# Reading an interface: a helical minibinder against HypA

The target is hydrogenase maturation factor HypA, a protein that helps deliver nickel to [NiFe] hydrogenases. Its partner here is a helical minibinder of 94 residues. All structures and binding outcomes that follow are computed predictions, not measurements.

Target sequence: MHEYSIVASLIDLCEKEAKKHDAKAIKRLEIRVGRLSGIEIHFLEQCFDTFKEETICHDATLVVELCEVVLLCTSCHEQSVVSENHFICPKCHSEDVSMIGGQELHVKSIEIIEDVR

Starting binder: HVSPETARRRHRAAMKVLRFMFNHIDQLRAAIAAAREKGRIAELMEGVKDVYAFIEWLERRSAGWGDEVVAANIERAKRQLRGLYAELERKWNN

Co-folded model of the target and the binder:
């Protein structure tokens, strides 16, 4: 439950990037969010849309890529996409699995609008 | 150095954010009143801390605006959140 802090961090990052690049505005902000990150995506989007006003992000589109839970089975060495509450290899039924996807929370890209001279 | 128009836009945007946050604070108040288990209480403590950290972020961004209404509402939100956290602390200890 960190949607407020995430949005604040995203806006601050976008302002830092805009300053670094002399950008006029942010056009698009893409983030990756895992199913097991604990982030409610719809609420996160609501927060961003409400809070972006009068910031460098005022016209930005937030794009969220939802990342599935991915297990690596240490018994059969297969990778499998699984439901978020079932940590058993679906191919060999081993419980000896390692989670390699589903906890992502990071910026994938920031698209800016630069001042043209 | 901002125009009156820019000052009005900033004010409206900040008040929109504050109204959104007060609605969420009201939802937190109801959830805190209903919370009985320590796991739920701990989760709500983290939620209150997150909203409080954001109000501090908003306070920093609006510093120097000279907007007394925005500043007063930020302080009101902080007081309500501190009250909710104190209530959670009482539930945690009992």
């Amino acid at each position: 439950m960190h949607e407020y802090s995430i949005v604040a961090s995203l806006i601050d990052l976008c302002e830092k990037e805009a300053k670094k690049h002399d950008a006029k505005a942010i056009k698009r902000l893409e983030i990756r969010v895992g199913r097991l990150s604990g982030i409610e995506i719809h609420f996160l989007e609501q927060c961003f849309d409400t809070f972006k006003e009068e910031t460098i992000c005022h016209d930005a589109t937030l794009v969220v890529e939802l990342c599935e839970v991915v297990l690596l089975c240490t018994s059969c060495h297969e990778q499998s996409v699984v439901s978020e509450n079932h940590f058993i290899c679906p191919k060999c039924h081993s419980e000896d699995v390692s989670m390699i996807g589903g906890q992502e929370l990071h910026v994938k890209s920031i698209e800016i609008i630069e001042d043209v001279r | 150095h901002v125009s009156p128009e820019t000052a009005r836009r900033r004010h409206r945007a900040a008040m929109k954010v504050l109204r959104f946050m007060f609605n969420h604070i009201d939802q937190l108040r109801a959830a805190i009143a209903a919370a009985r288990e320590k796991g739920r209480i701990a989760e709500l403590m983290e939620g209150v801390k997150d909203v409080y950290a954001f109000i501090e972020w908003l306070e920093r961004r609006s510093a120097g605006w000279g907007d007394e209404v925005v500043a007063a509402n930020i302080e009101r939100a902080k007081r309500q959140l501190r009250g909710l956290y104190a209530e959670l602390e009482r539930k945690w200890n009992n």

The site on HypA has two parts. One runs from Met1 and His2 into a helix bearing Glu3, Tyr4, Ser5, Ala8, Ile11, Asp12 and Glu15. The other is a helical stretch with Phe43, Gln46, Cys47, Thr50 and Phe51, followed by a loop with Glu53, Glu54 and Thr55. Together they offer aromatic and other nonpolar surfaces flanked by acidic side chains.

In the starting design, binder helix 1 lies mainly along the second part and helix 2 mainly along the first, and both reach target Tyr4. Each round mutates the binder and compares the result with the reference, meaning the best design so far.

## Round 1: F54I and R61Q

With F54I and R61Q, predicted affinity is severely compromised. In the reference, binder Phe54 on helix 2 rests against target Tyr4, Ala8 and Phe51, while binder Arg61 forms a salt bridge with target Glu15. Isoleucine replaces a flat ring with a branched chain, and glutamine removes the positive charge. The variant cannot be placed reliably on the target, and we cannot tell which mutation is responsible. The starting design remains the reference.

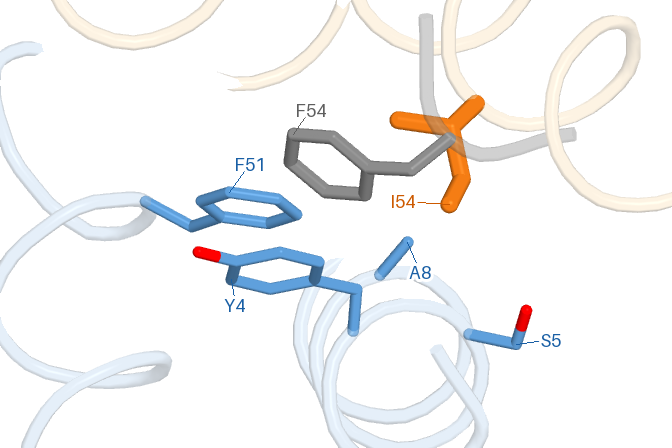
F54I is shown with the old side chain in gray, the new one in orange, and target Tyr4, Ser5, Ala8 and Phe51 in blue. The close-ups each come from a single predicted structure, whose polar contacts are dashed; a bond that most other predictions lack is treated as absent in the text.

## Round 2: H24T

Carrying H24T, the binder is predicted to bind the target less readily. Binder His24, on helix 1, hydrogen-bonds to target Tyr4 and lies against both Tyr4 and Phe43. Threonine keeps the interactions with Tyr4 but does not reach Phe43, and binder Val17 loses touch with target Thr50. In this setting, the thinner packing may account for the decline. The mutation is set aside.

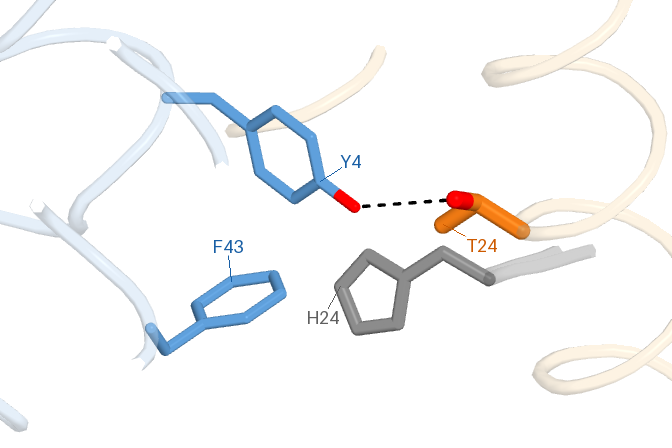
H24T is shown beside target Tyr4 and Phe43.

## Round 3: R9N and D50M

Against the target, the form with R9N and D50M is predicted to perform far worse than the reference. Binder Arg9, on helix 1, normally pairs with target Glu54. Binder Asp50, on helix 2, hydrogen-bonds to the backbone of target Tyr4 and Ser5 and to the Ser5 side chain. Asparagine has no charge for the salt bridge, and methionine has no side-chain oxygens for the hydrogen bonds. Either loss could matter, but the variant has no dependable bound structure to inspect. Neither mutation is kept.

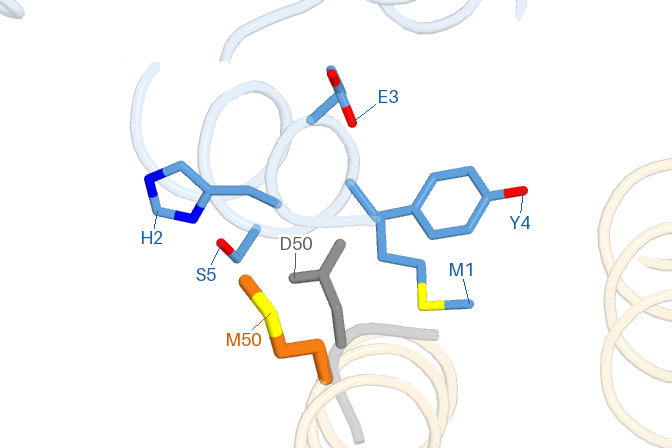
D50M is shown with target Met1, His2, Glu3, Tyr4 and Ser5.

## Round 4: V69E

Consider V69E, which improves predicted binding. Binder position 69 sits on helix 3, and neither valine nor glutamate makes lasting contact with HypA, so the contacts do not explain the gain. Glutamate generally suits a helix better than valine, and an effect on the binder's own fold is one possibility. V69E is carried into the new reference.

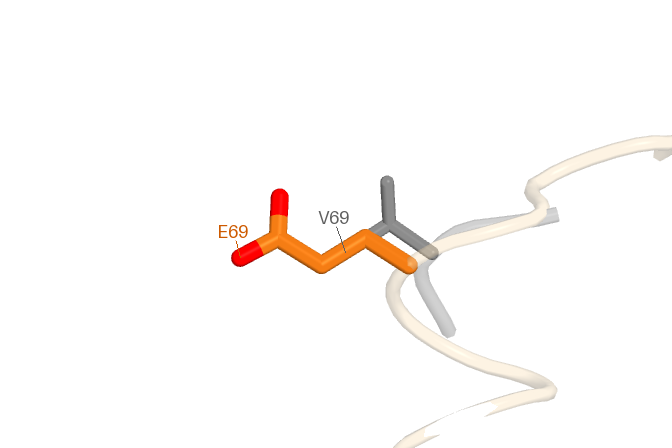
V69E is shown with no target residue near enough to draw.

## Round 5: F20T and W57L

For F20T with W57L, predicted affinity falls steeply. Binder Phe20, on helix 1, fits among target Tyr4, Phe43, Gln46, Cys47, Thr50 and Phe51. Binder Trp57, on helix 2, covers target Ala8, Ile11 and Asp12 and hydrogen-bonds to Asp12. The replacements are smaller, and no trustworthy complex emerges. Stripping aromatic surface from both helices probably costs too much, although the two effects cannot be separated. The reference stays.

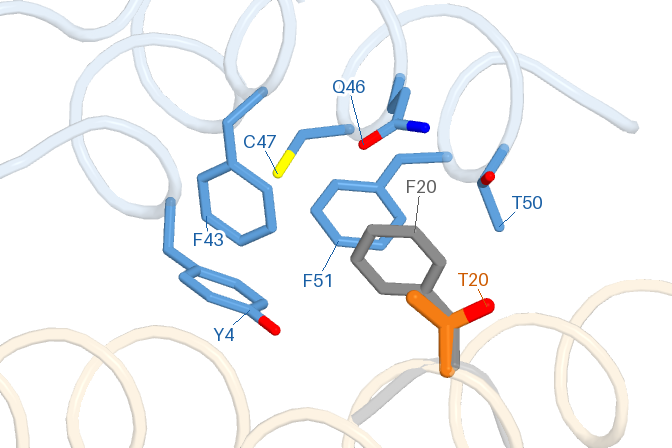
F20T is shown with the variant laid onto the earlier design's pose, among target Tyr4, Phe43, Gln46, Cys47, Thr50 and Phe51.

## Round 6: H24T

Given H24T, this time on top of V69E, the binder is expected to bind much less readily. Threonine again holds the hydrogen bond to target Tyr4 and gives up target Phe43. Binder Met21 gains a contact with target Phe51, apparently without making up the loss. The local change resembles that of round 2, and the contacts do not show why the penalty is larger. The variant is dropped.

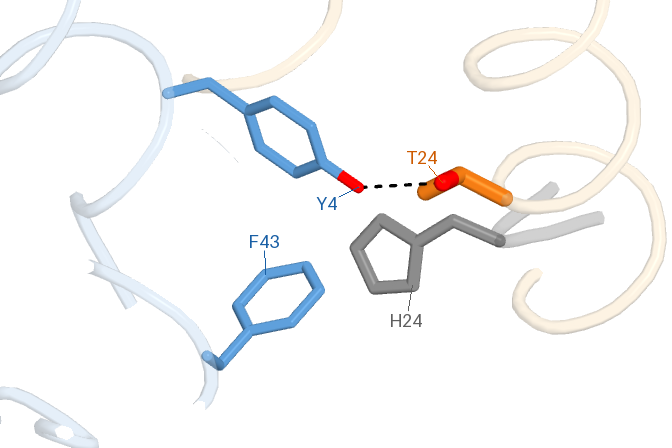
H24T appears next to target Tyr4 and Phe43.

## Round 7: R9T

The R9T form performs worse than the reference in the prediction. Binder Arg9 lies along target Glu54 and forms a salt bridge with it, whereas the short, neutral threonine only grazes that residue. Because this mutation comes alone, it suggests that reach and positive charge are useful opposite the acidic loop. Arg9 is retained.

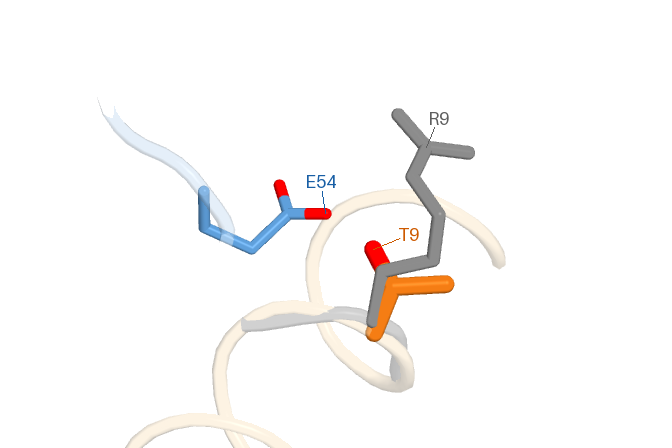
R9T is shown opposite target Glu54.

## Round 8: R9L and D50E

Consider R9L with D50E, a pair that greatly worsens predicted binding. Binder Leu9 cannot form the salt bridge and hardly meets target Glu54. Binder Glu50 keeps aspartate's charge but is longer by one methylene group. It lies against target Met1 and His2 and hydrogen-bonds to the His2 backbone, abandoning the bonds to Tyr4 and Ser5. Binder Met21 also picks up target Phe51.

Charge alone thus does not preserve the modelled network at position 50, though the penalty may come from both mutations. Both are discarded.

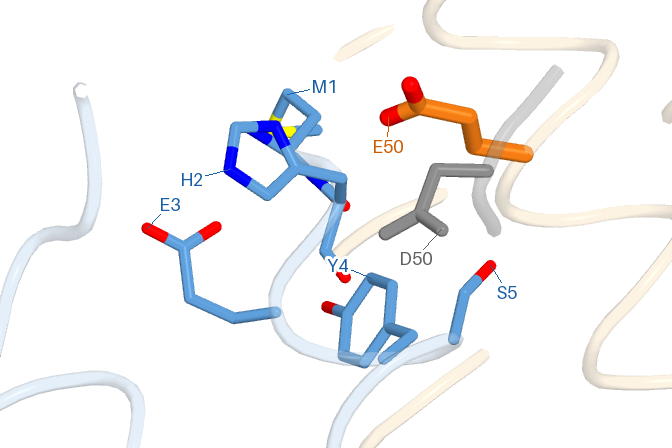
D50E is shown near target Met1, His2, Glu3, Tyr4 and Ser5.

## Round 9: V17L

Predicted affinity for V17L is badly compromised. Binder Val17, on helix 1, sits against target Thr50 and Phe51, and leucine meets the same partners. The losses appear one helical turn to either side: binder Ala13 leaves target Glu53, and binder Met21 leaves target Tyr4. A plausible reading is that the larger side chain props the helix away from a closely fitted surface. Val17 stays.

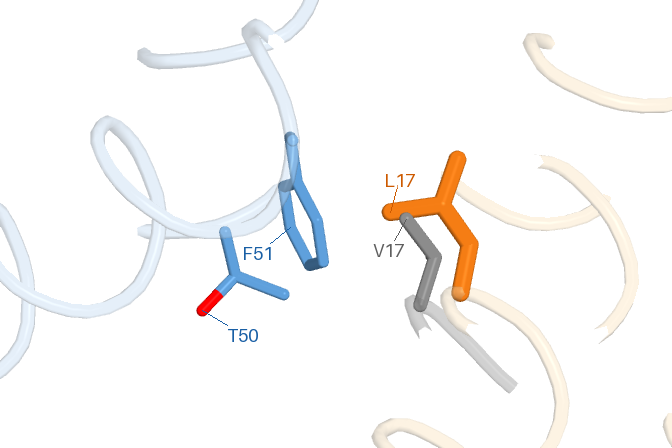
V17L is shown against target Thr50 and Phe51.

## Round 10: D50P

With D50P, the binder is predicted to engage the target far less readily. Proline only skims target Met1, Tyr4 and Ser5, and the hydrogen bonds of binder Asp50 disappear. Neither a new contact between binder Arg10 and target Glu54 nor the removal of a negative charge near target Glu3 appears to compensate.

The first turn of a helix exposes backbone NH groups, which aspartate is well suited to cap. Losing that arrangement on the target is a likely cause, and proline may also distort binder helix 2. The reference is unchanged.

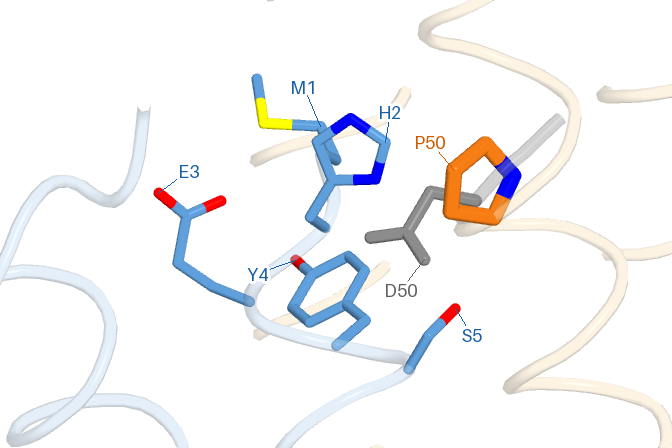
D50P is shown beside target Met1, His2, Glu3, Tyr4 and Ser5.

## Round 11: W57E

Against the target, the W57E form is computed to do far worse than the reference. Binder Trp57 offers a broad ring to target Ala8 and Ile11 and a hydrogen-bond donor to Asp12. Glutamate offers neither, and it would bring negative charge toward an acidic surface. This explanation is inferred from the old contacts, since the variant's position on HypA is uncertain. Trp57 is kept.

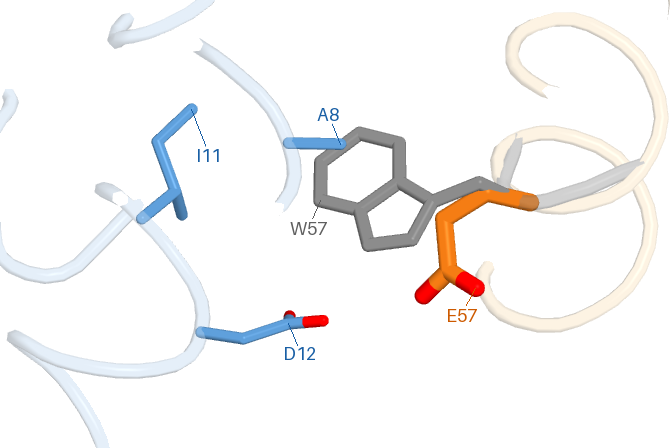
W57E is shown with the variant laid onto the earlier design's pose, beside target Ala8, Ile11 and Asp12.

## Round 12: M21A

Now take M21A, which improves predicted binding. Binder Met21, on helix 1, leans on target Tyr4, while alanine scarcely reaches it. Binder Phe54 also loses its contact with target Ala8. These losses do not explain a gain. Perhaps the small, helix-favoring alanine leaves more room around Tyr4 than the long, flexible methionine does. M21A joins V69E in the reference.

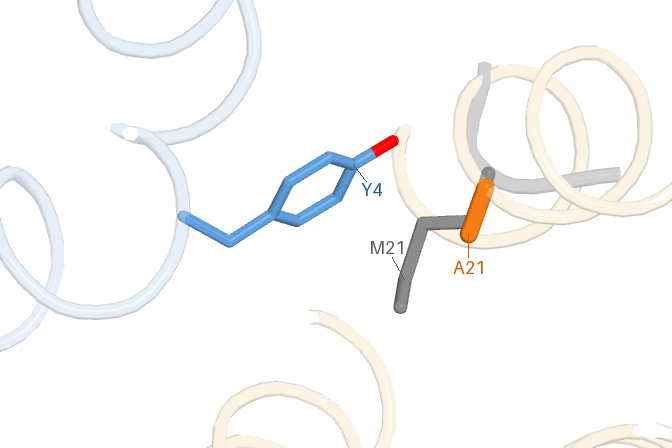
M21A is shown next to target Tyr4.

## Round 13: H24T and F54G

For H24T together with F54G, predicted affinity is improved. Binder Thr24 keeps the hydrogen bond to target Tyr4 and loses Phe43, and binder Gly54 retains only faint contact with target Tyr4 and Phe51. Elsewhere the interface adjusts. The backbone of binder Phe20 gains a hydrogen bond to Tyr4, and binder Leu28 and Asp50 both meet target Met1. Meanwhile, Phe20 stops packing against target Phe51, and binder Trp57 against target Asp12.

H24T alone is unfavorable in rounds 2 and 6, so its surroundings seem to matter. With binder positions 21 and 54 both small, Tyr4 may settle differently between the helices, making contact with Phe43 less important. Neither mutation can be credited separately, and both enter the reference.

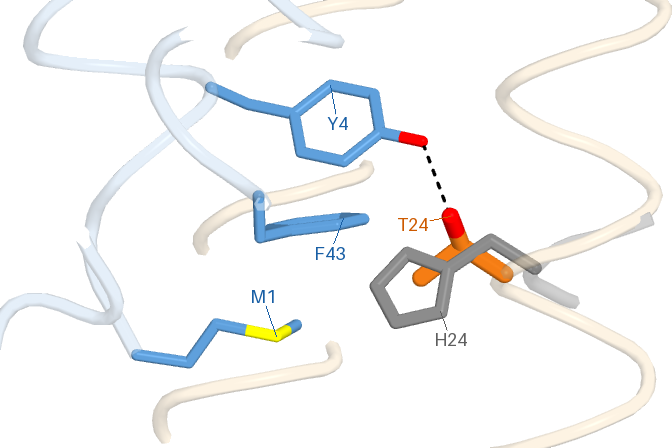
H24T is shown with target Met1, Tyr4 and Phe43.

## Round 14: K16N

Bearing K16N, the binder is expected to bind about as before. Binder Lys16, on helix 1, forms a salt bridge with target Glu53. Asparagine loses it and merely brushes target Thr50. Salt bridges at a protein surface compete with water, and this one may contribute little net benefit. The reference keeps Lys16.

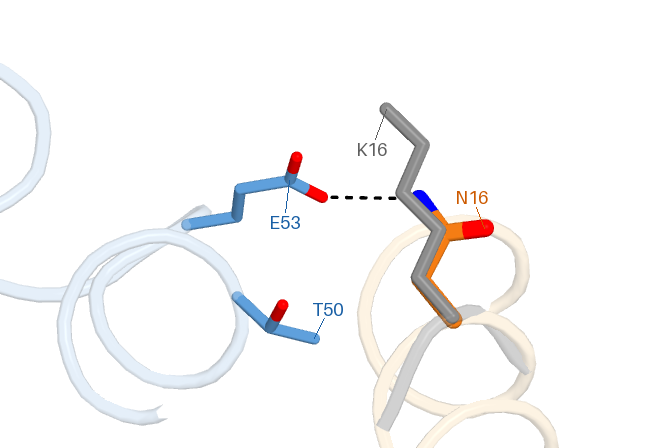
K16N is shown near target Thr50 and Glu53.

## Round 15: G39P and E68P

The form with G39P and E68P is predicted to perform on a par with the reference. Binder positions 39, on helix 2, and 68, on helix 3, have no persistent contact with the target before or after mutation. Proline often disrupts helices, but any local effect here seems not to reach the interface. Neither mutation is carried forward.

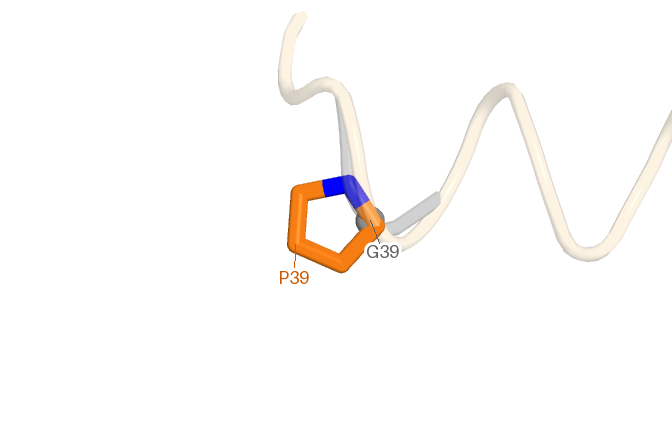
G39P is shown with no target residue close enough to appear.

## Round 16: F20I

Consider F20I, which leaves predicted binding roughly where it is. Binder Ile20 still meets target Phe43, Gln46 and Cys47, and its backbone keeps the hydrogen bond to Tyr4, but it no longer packs against Tyr4 or Thr50. Binder Thr24 gains target Met1, while binder Ala13 loses target Glu54. In this background, a sizeable nonpolar side chain appears sufficient without an aromatic ring. Phe20 remains in the reference.

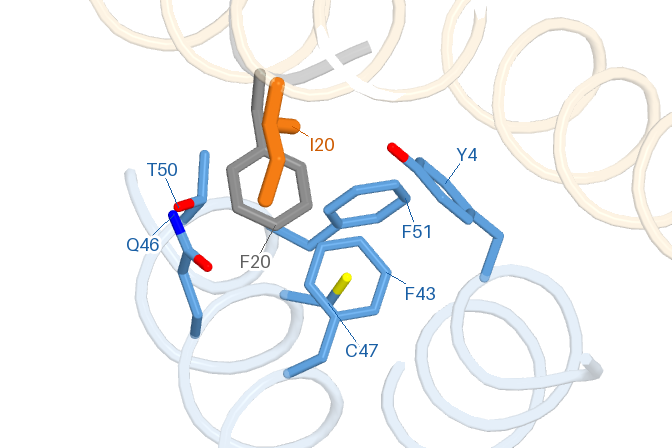
F20I is shown among target Tyr4, Phe43, Gln46, Cys47, Thr50 and Phe51.

## Round 17: L28V and D50P

With L28V and D50P, predicted affinity drops sharply. In the reference, binder Leu28 on helix 1 touches target Met1, and binder Asp50 hydrogen-bonds to the backbone of target Glu3, Tyr4 and Ser5 and to the Ser5 side chain. The variant yields no reliable binding arrangement. Round 10 makes D50P the likelier cause, but the shorter valine may contribute. Both are rejected.

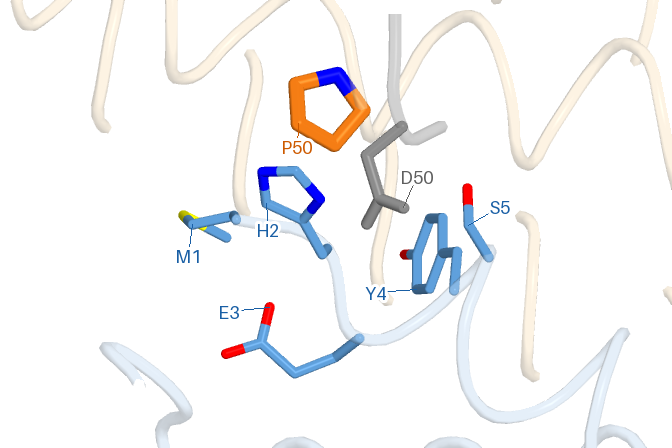
D50P appears alongside target Met1, His2, Glu3, Tyr4 and Ser5.

## Round 18: E46L

Given E46L, the binder is predicted to bind much as it does already. Binder Glu46, on helix 2, makes only glancing contact with target Met1 and His2. Leucine just reaches Met1, and binder Leu28 loses its contact with that residue. Position 46 seems too peripheral for this exchange to matter much, and the reference stands.

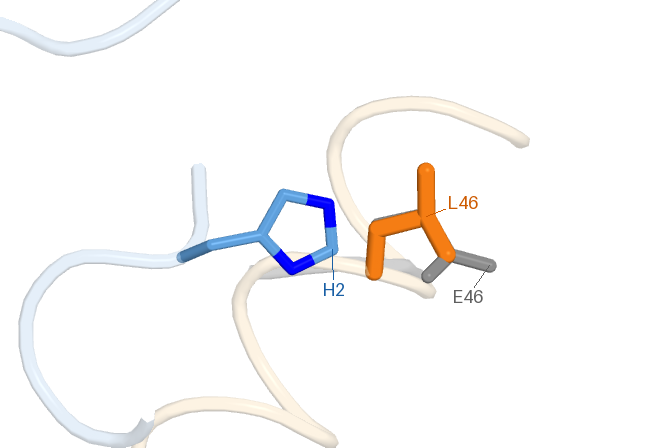
E46L is shown near target His2.

## The resulting design

The best design overall is that of round 13, which carries M21A, H24T, F54G and V69E. Its predicted binding is far better than that of the start, and its interface is modelled with confidence.

Final binder: HVSPETARRRHRAAMKVLRFAFNTIDQLRAAIAAAREKGRIAELMEGVKDVYAGIEWLERRSAGWGDEEVAANIERAKRQLRGLYAELERKWNN

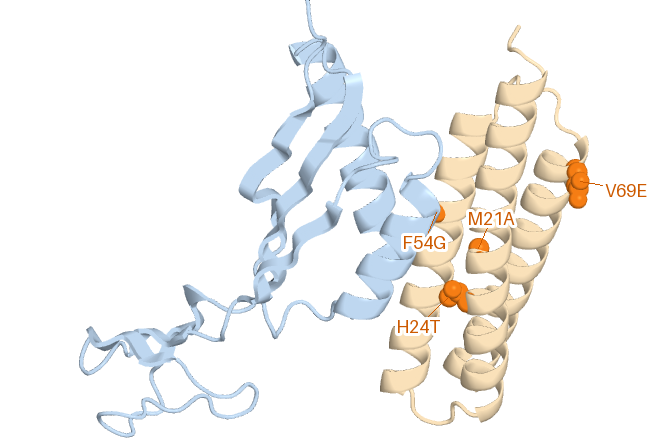
The whole final complex is shown with the target in pale blue, the binder in pale orange, and the side chains that differ from the start as orange spheres.

## What HypA asks of a binder

On binder helix 2, the predictions favor aspartate at position 50, where a short carboxylate can cap the target helix around Tyr4 and Ser5. They also favor tryptophan at 57, which in the final design lies against target Ala8, Ile11, Phe51 and Thr55 and hydrogen-bonds to Asp12. Every variant that alters either position is predicted to bind far worse. Binder Arg61 complements target Glu15, although it is never tested alone.

On binder helix 1, the predictions favor a long, positive side chain at 9 facing target Glu54, a compact valine at 17, and a substantial hydrophobic residue at 20, where phenylalanine and isoleucine do about equally well. The salt bridge from binder Lys16 appears dispensable.

Around target Tyr4, the preferred binder combination is small: Ala21, with Thr24 and Gly54 taken together. Away from the interface, glutamate is favored over valine at binder position 69.

The predictions argue against leucine at binder position 17, proline at 50, glutamate at 57, a short neutral residue at 9, and threonine at 24 while the bulky Met21 and Phe54 remain.